Interviewer: The target is an MTH865-like family protein: MSTEAELREEFITAFEDAEYPVTGQMDLVPALPKGPRTKFEAGGVSFSVMELASKLGSHADFPYEDVESLVDDIMDALREEDEI

The starting antibody Fv, numbered sequentially along its heavy (H:) and light (L:) chains, is: VH: QVQLVQSGAEVKKPGSSVKVSCKASGGSFNFGMVSWVRQAPGQGLEYLGWIKSKRGTTKYNEKFKGRVTITADKSTSTAYMELSSLRSEDTAVYYCARDSFGLALVEPLAYWGQGTMVTVSS VL: DVVMTQSPLSLPVTLGQPASISCRSSQSLLDKNGRTFLYWFQQRPGQSPRRLIYKGSNRASGVPDRFSGSGSGTDFTLKISRVEAEDVGVYYCMQLLKHPYTFGQGTKLEIK

The two are predicted to dock like this:
Amino acid sequence: MSTEAELREEFITAFEDAEYPVTGQMDLVPALPKGPRTKFEAGGVSFSVMELASKLGSHADFPYEDVESLVDDIMDALREEDEI
Amino acid sequence: QVQLVQSGAEVKKPGSSVKVSCKASGGSFNFGMVSWVRQAPGQGLEYLGWIKSKRGTTKYNEKFKGRVTITADKSTSTAYMELSSLRSEDTAVYYCARDSFGLALVEPLAYWGQGTMVTVSS
Amino acid sequence: DVVMTQSPLSLPVTLGQPASISCRSSQSLLDKNGRTFLYWFQQRPGQSPRRLIYKGSNRASGVPDRFSGSGSGTDFTLKISRVEAEDVGVYYCMQLLKHPYTFGQGTKLEIK
């Protein structure tokens, strides 16, 4: 599995338990297993929740009705910011 | 602040198609959801579907079974709703509606277009 | 589909008196995080719908404070503390939790 594929699976696993529709970033907070301390890691790449919030905030297109569409935009945000 | 201006009234024959436009001004078109809602004369409101213009993602009310197509053109800040295989019961006013944007929250259906009357008769 | 049922469907009210409109959903509109996906709209004669209340009880910008929303779960109420002539129109509740999104039948408010 590529680094991107592993990271995508981590995001899906984290956010599949969020309550949909997700209408803003604050709606994702209850799904975080370690709250603001949650980290996402694959292939030597690591992102804190604060880093993701910062990058997603300029690329997010709320609302999201499912985890796949949310994670698609997360992955696009990371690619556009050259993080992966 | 956000204004939605819809195309003019249309008279159509059964079996044809109609395409209604909804032009947005006074806000970003690239983000958020544009919804389409209709109202038959003297009747209540019925939700048709939505589009998010960033990716062109859509969701439709299955009642219409593929007769509804919603598109967007970001370069003109315009959303479109096309209804095919028209029937007399499709006679209605068609509205577009759009979310408001907040720093932490998007609230649905904050701004509404003026409506477009579509009349289907032989 | 989530069925939204309004009561009454016709509501004649004396000017200056309170009015109350009930909306019941066929399933709960409250999620595990305490969010409520119930919305109220007003449609004055000949006009487009206007959002009054979002997420159960929050008044939209520009809506007079005589309008209030309450309720949770499956039972919701829109109240007008003192009806004014400009309040004539049809009021709709709407759920935005489950696709397809659905409206109540509407309640026609009239001055008697």
């Amino acid at each position: 599995m590529s680094t991107e594929a592993e990271l995508r699976e981590e995001f899906i696993t984290a956010f599949e338990d969020a309550e949909y529709p997700v209408t803003g970033q604050m709606d994702l907070v209850p799904a975080l297993p370690k709250g603001p301390r949650t980290k996402f890691e694959a292939g030597g790449v690591s992102f804190s929740v604060m880093e993701l919030a910062s990058k997603l905030g300029s690329h997010a297109d709320f609302p999201y009705e499912d985890v796949e569409s949310l994670v698609d935009d997360i992955m696009d945000a990371l690619r556009e910011e050259d993080e992966i | 602040q956000v204004q939605l201006v819809q195309s003019g009234a249309e008279v159509k024959k059964p079996g044809s198609s109609v395409k209604v436009s909804c032009k947005a001004s006074g806000g970003s078109f690239n983000f958020g959801m544009v919804s389409w809602v209709r109202q038959a004369p003297g009747q209540g409101l019925e939700y048709l579907g939505w589009i998010k213009s960033k990716r062109g993602t859509t969701k439709y009310n299955e009642k219409f079974k593929g007769r509804v197509t919603i598109t967007a053109d970001k370069s003109t800040s315009t959303a479109y709703m096309e209804l095919s295989s028209l029937r007399s019961e499709d006679t209605a006013v068609y509205y577009c509606a759009r979310d408001s944007f907040g720093l932490a929250l998007v609230e649905p259906l904050a701004y509404w277009g003026q409506g477009t009357m579509v009349t289907v008769s032989s | 589909d989530v069925v939204m049922t309004q009561s009454p469907l016709s509501l004649p009210v004396t000017l200056g008196q309170p009015a109350s409109i009930s909306c019941r959903s066929s399933q709960s509109l409250l999620d595990k995080n305490g969010r409520t996906f119930l919305y109220w709209f007003q449609q004055r004669p000949g006009q487009s719908p206007r959002r009054l209340i979002y997420k159960g009880s929050n008044r939209a910008s520009g809506v007079p404070d005589r309008f209030s929303g309450s309720g949770s779960g499956t039972d919701f109420t829109l109240k007008i503390s003192r009806v004014e002539a400009e309040d004539v129109g049809v009021y709709y509740c709407m759920q935005l939790l489950k696709h397809p999104y659905t409206f109540g039948q509407g309640t026609k408010l009239e001055i008697k």

Designer: All structures and outcomes here are computed predictions about the interface, not measurements.

Interviewer: The first change is H:L105G, in CDR-H3, where the leucine only grazes target Thr23. What happens?

Designer: It is predicted to stabilize the complex greatly and becomes the best design so far. The glycine just brushes target Thr23 and Gly24, but neighbouring H:Val106 now rests against target Thr23 and Pro63, while H:Lys59 loses its salt bridge to target Glu65. A smaller, more flexible residue probably lets the loop settle against the target.

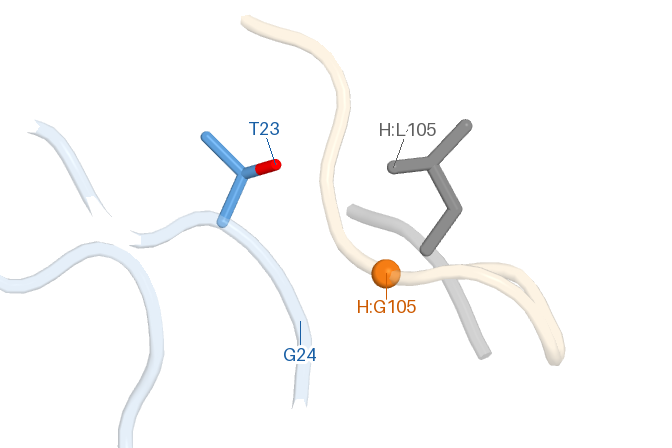
H:L105G is shown with the old side chain in gray, the new residue in orange, and target Thr23 and Gly24 in blue. The close-ups each come from a single predicted structure, whose polar contacts are dashed; the description keeps to bonds found in a majority of the models.

Interviewer: On top of that comes H:A104N + L:L97K. The CDR-H3 alanine lightly touches target Thr23 and Gly24, and the CDR-L3 leucine skims target Tyr20 and Pro21.

Designer: The pair is predicted to be helpful, and both changes carry forward. H:Asn104 keeps the same faint contacts, and L:Lys97 has no stable partner. The contacts don't explain the gain, and neither change can be credited alone.

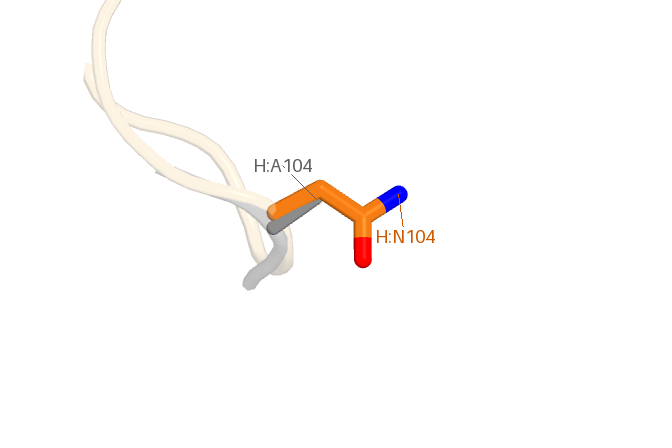
The close-up shows H:A104N.

Interviewer: What about L:L96F? This CDR-L3 leucine hardly reaches target Pro21.

Designer: The prediction is a more stable complex, so the change joins the best design so far. L:Phe96 lies against target Pro21 and Pro63. Elsewhere, H:Lys52 gains contact with Pro63 and H:Lys59 regains its salt bridge, although H:Lys54 and H:Arg55 lose some contacts. Aromatic rings pack well against prolines, and this one seems large enough to span both.

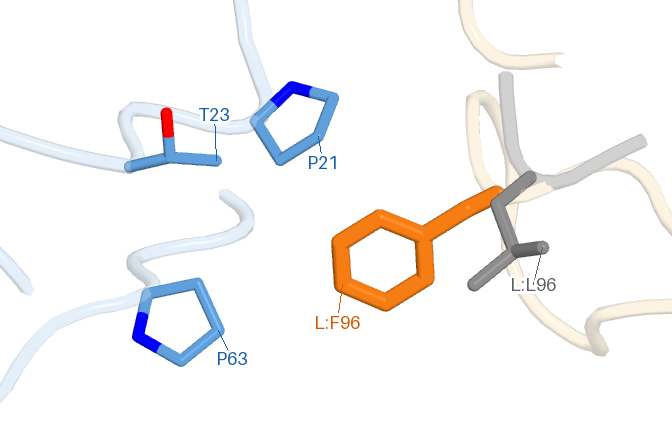
L:L96F is shown with target Pro21, Thr23 and Pro63.

Interviewer: Next is H:G105I + L:R35E. The glycine brushes target Thr23 and Gly24. The arginine, in CDR-L1, hydrogen-bonds to the backbone of target Glu19 and Pro21, and lies against target Asp27 in a salt bridge.

Designer: Together they are predicted to be very harmful, and neither is kept. The antibody cannot be placed reliably, so there are no new contacts to describe. Glutamate may repel Asp27, and isoleucine may crowd the heavy-chain loop, but this design cannot separate those effects.

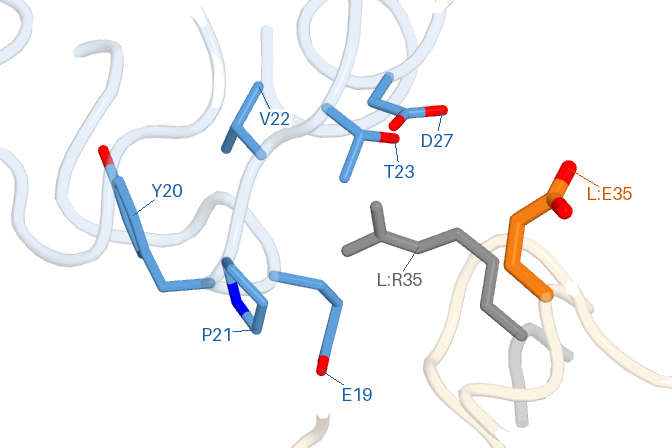
L:R35E is shown with target Glu19 through Thr23 and Asp27.

Interviewer: How does L:D31T fare? That CDR-L1 aspartate sits against target Glu19, putting two negative charges close together.

Designer: It is predicted to destabilize the complex and is dropped. Threonine still touches Glu19, without the like charge. Over in the heavy chain, H:Phe31 loses target Ala60 and Asp61, and H:Gly32 loses its bond to Asp61, while H:Lys54 gains contacts. That shift may outweigh any local relief, though why it happens is unclear.

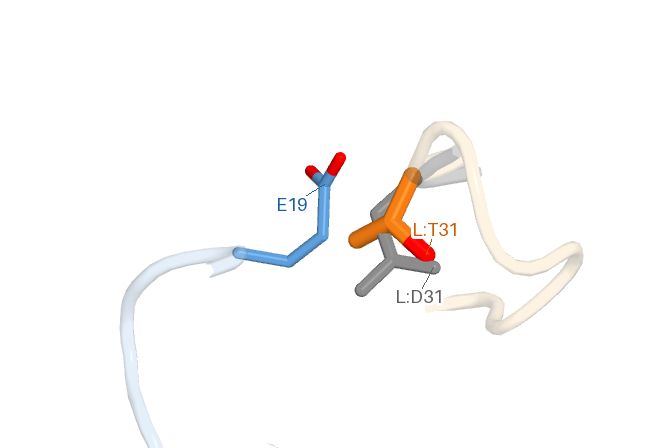
L:D31T appears beside target Glu19.

Interviewer: H:N30H changes a CDR-H1 asparagine that only grazes target Asp61. What follows?

Designer: The change is predicted to be harmless but no help, so the best design so far stands. Histidine grazes Asp61 too, and H:Lys54 picks up a contact with that residue. Position 30 probably lies too far out for this swap to matter.

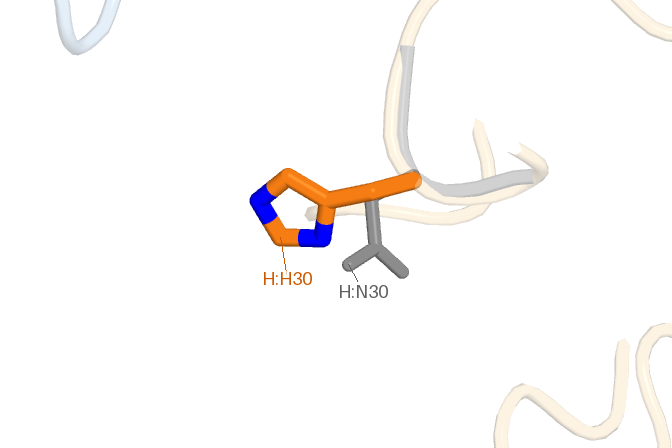
The close-up shows H:N30H.

Interviewer: And L:R35M, replacing the arginine that bonds to target Asp27 and the backbone of Glu19 and Pro21?

Designer: That is predicted to be harmful, and arginine stays. Methionine scarcely reaches Asp27 and makes none of those bonds. L:Asn33 gains a hydrogen bond to the Asp27 backbone and L:Lys97 a salt bridge to Glu19, but these apparently cannot make up for a nonpolar side chain at a polar site.

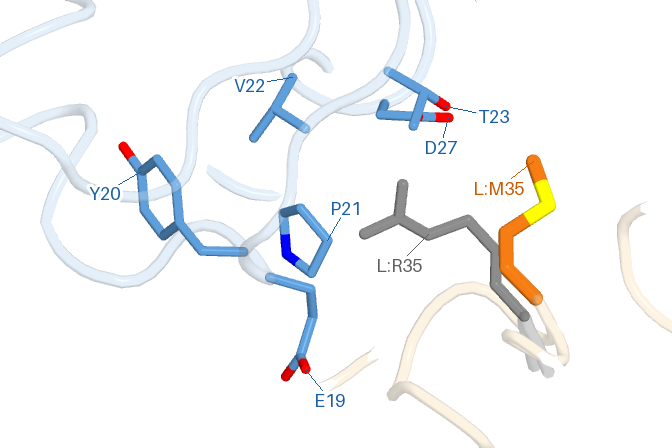
L:R35M is shown with target residues including Glu19, Pro21 and Asp27.

Interviewer: In CDR-H2, H:Lys52 lies against target Asp61 and Pro63 and hydrogen-bonds to the backbone of both. What does H:K52Y do?

Designer: It is predicted to destabilize the complex severely and is discarded. No trustworthy binding arrangement emerges. My inference is that the slender lysine brings its charged tip to backbone oxygens in a way that a bulky, neutral ring cannot copy.

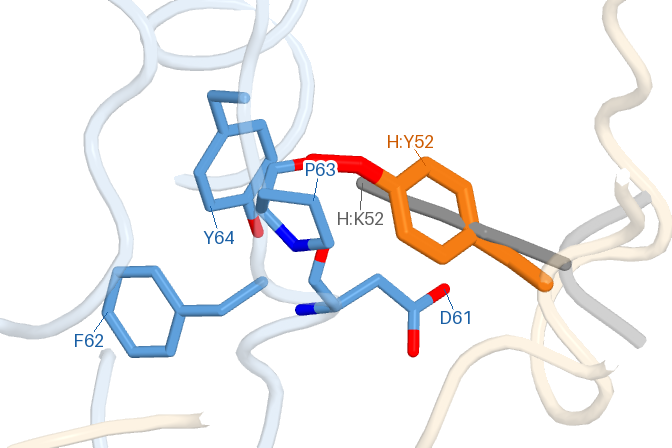
H:K52Y is shown with target Asp61, Phe62, Pro63 and Tyr64.

Interviewer: Then there is L:K32R, in CDR-L1. The lysine rests on target Glu19, forms a salt bridge with it, and hydrogen-bonds to it through its own backbone.

Designer: Predicted stability is about the same, so lysine remains. Arginine preserves all those interactions and adds a hydrogen bond to the backbone of target Asp17. Either positive residue seems to satisfy Glu19, and the extra bond brings no evident benefit.

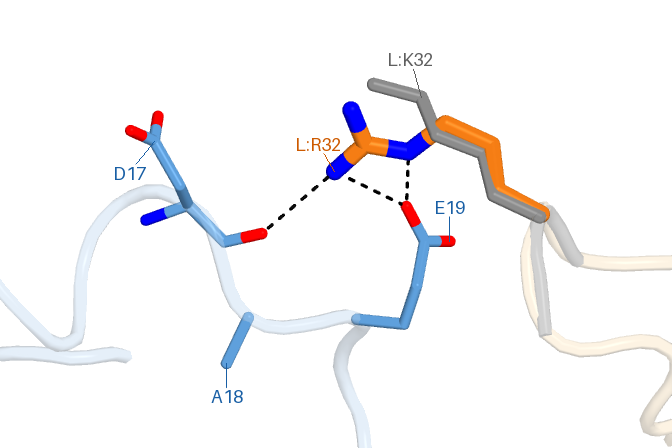
L:K32R appears with target Asp17, Ala18 and Glu19.

Interviewer: What about H:G32L? This CDR-H1 glycine uses its backbone to hydrogen-bond to target Asp61.

Designer: Leucine is predicted to be harmful there and is not kept. It makes no lasting contact with the target. H:Phe31 also comes away from target Ala60 and Asp61, and L:Phe96 from target Pro63, although H:Lys54 gains contacts. The added side chain probably keeps the loop from approaching closely.

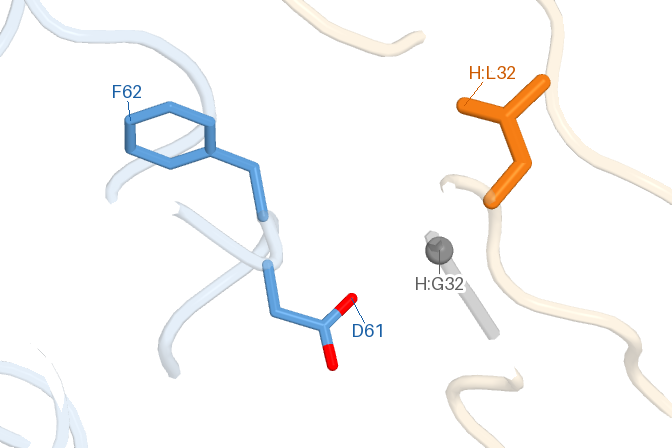
H:G32L is shown with target Asp61 and Phe62.

Interviewer: L:R35N puts asparagine where arginine holds target Asp27 and the backbone of Glu19 and Pro21. How does it compare?

Designer: It is predicted to be harmless, roughly matching the best design so far without replacing it. Asparagine hydrogen-bonds to Asp27, while L:Asn33 and L:Lys97 bond to the backbone of target Asp27 and Tyr20, respectively. Some packing on target Pro30 and Glu65 is lost. Set beside methionine, this suggests that a polar bond to Asp27 matters more than positive charge itself.

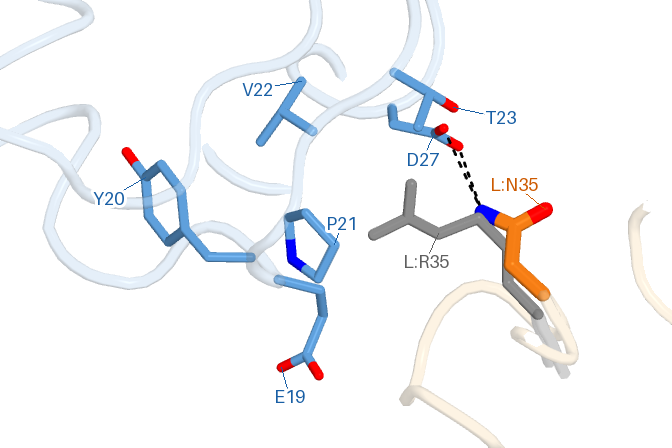
L:R35N appears with target Glu19 through Thr23 and Asp27.

Interviewer: And H:G32D, at the glycine whose backbone bonds to target Asp61?

Designer: A less stable complex is predicted, so glycine stays. The aspartate finds no steady partner, the backbone bond disappears, and H:Phe31 loses contact with Asp61. Charge repulsion could contribute, but neutral leucine loses the same bond, so simply having a side chain may be the trouble.

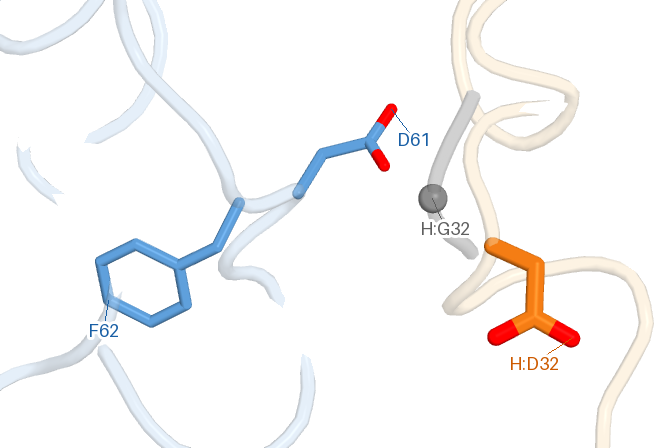
H:G32D appears beside target Asp61 and Phe62.

Interviewer: H:N104R replaces the CDR-H3 asparagine that skims target Thr23 and Gly24. What is the result?

Designer: The predicted effect is neutral, and asparagine is retained. Arginine only brushes Gly24. None of the residues tried here engages the target much, which may be why such different side chains are tolerated.

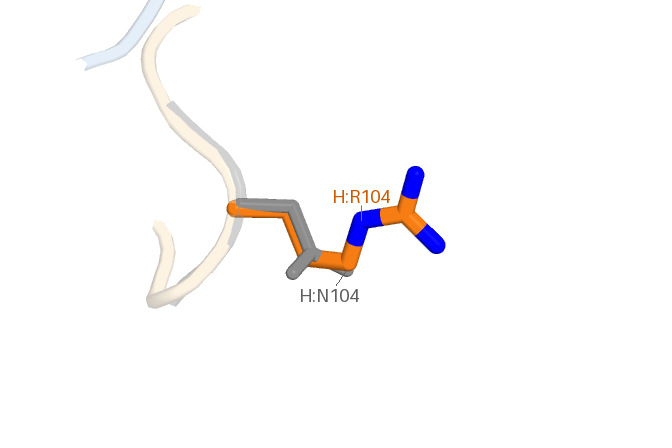
The close-up shows H:N104R.

Interviewer: Now take H:V106L + L:R35N. The CDR-H3 valine makes a backbone-to-backbone hydrogen bond with target Thr23 and nestles against Thr23, Phe62 and Pro63. The arginine bonds to target Glu19, Pro21 and Asp27.

Designer: This combination is predicted to be harmful and is set aside. Leucine keeps the backbone bond and touches Phe62 and Pro63, but loses the packing against Thr23. Asparagine again bonds to Asp27. Since L:R35N alone is predicted to be harmless, the likely cause is a poorer fit of the longer leucine, at least in this pairing.

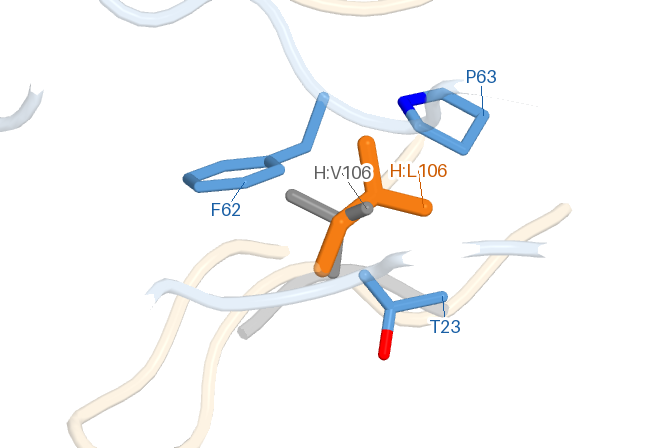
H:V106L is shown with target Thr23, Phe62 and Pro63.

Interviewer: What happens with H:G32R, where the glycine backbone bonds to target Asp61?

Designer: It is predicted to destabilize the complex and is not adopted. Despite its opposite charge, arginine forms no stable contact with Asp61, and H:Phe31 loses target Ala60 and Asp61. Nonpolar, negative and positive replacements all lose the backbone bond, which suggests that this loop needs glycine's small size or flexibility.

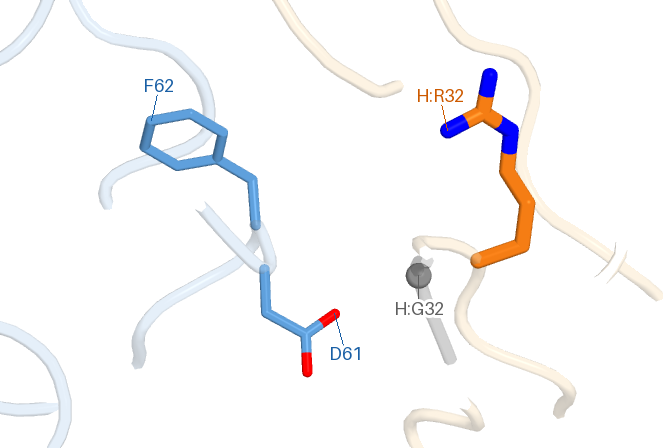
H:G32R is drawn with target Asp61 and Phe62.

Interviewer: L:R35F puts an aromatic ring in place of the arginine bonded to target Glu19, Pro21 and Asp27. How does that fare?

Designer: The change is predicted to be very harmful, so arginine remains. Phenylalanine makes only glancing contact with Asp27. H:Lys52 also loses its packing against target Asp61, and L:Phe96 against target Pro63, despite gains at H:Lys54 and H:Arg55. Like methionine, the ring cannot supply the polar bonds, and its rigid bulk may also disturb the wider interface.

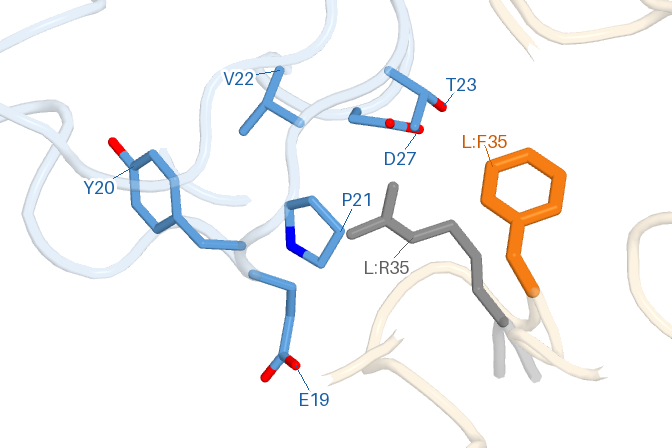
L:R35F is shown with target residues including Glu19, Pro21 and Asp27.

Interviewer: And H:F31Y? This CDR-H1 phenylalanine lies against target Ala60 and Asp61.

Designer: Tyrosine is predicted to be harmless, with no clear gain, so it is not carried forward. It stays against Asp61 and hydrogen-bonds to the backbone of target Ser58, but gives up the Ala60 contact. The gain and loss may roughly cancel.

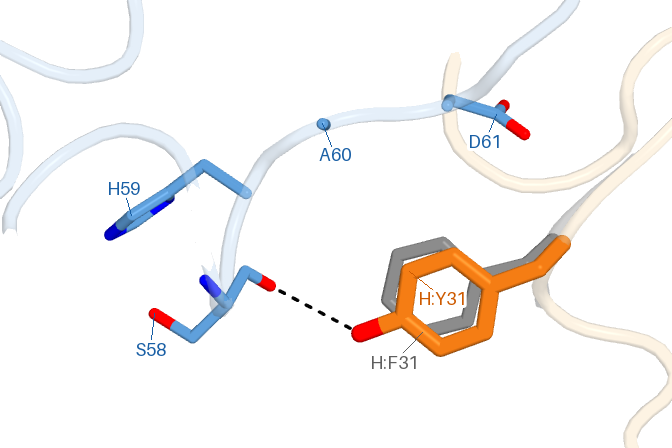
H:F31Y appears with target Ser58, His59, Ala60 and Asp61.

Interviewer: Which design is best overall?

Designer: The one carrying H:A104N + H:L105G + L:L96F + L:L97K. Its interface is modelled with confidence, and it is predicted to form a far more stable complex than the starting design.

Its sequence is: VH: QVQLVQSGAEVKKPGSSVKVSCKASGGSFNFGMVSWVRQAPGQGLEYLGWIKSKRGTTKYNEKFKGRVTITADKSTSTAYMELSSLRSEDTAVYYCARDSFGLNGVEPLAYWGQGTMVTVSS VL: DVVMTQSPLSLPVTLGQPASISCRSSQSLLDKNGRTFLYWFQQRPGQSPRRLIYKGSNRASGVPDRFSGSGSGTDFTLKISRVEAEDVGVYYCMQFKKHPYTFGQGTKLEIK

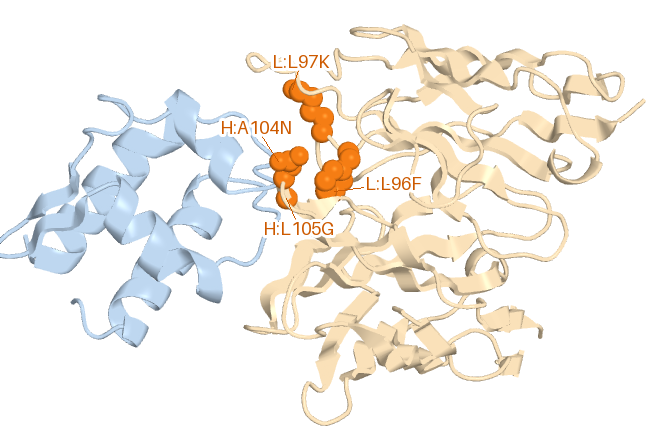
The whole final complex is shown with the target in pale blue, the binder in pale orange, and side chains that differ from the start as orange spheres.

Interviewer: So what does this target want from a binder?

Designer: The predictions favor close packing on the target loops bearing Pro21, Thr23, Phe62 and Pro63. That means aromatic rings at L:Phe96 and L:Phe37, nonpolar H:Met33, and compact H:Val106 next to a flexible H:Gly105.

Around that patch, they favor positive or hydrogen-bonding partners for the target's acids and backbone. H:Lys52 holds the backbone of target Asp61 and Pro63, and lysine or arginine at L:32 meets target Glu19. Arginine or asparagine at L:35 serves target Asp27. H:Trp50, H:Lys59 and L:Tyr101 engage target Glu65, and H:Arg55 pairs with target Asp73 and Asp76, though these four positions, like L:37 and H:33, are never varied.

The predictions argue against a side chain at H:Gly32, tyrosine at H:52, nonpolar residues at L:35 and probably leucine at H:106. They also favor keeping L:Asp31 over threonine, despite the like charge beside it.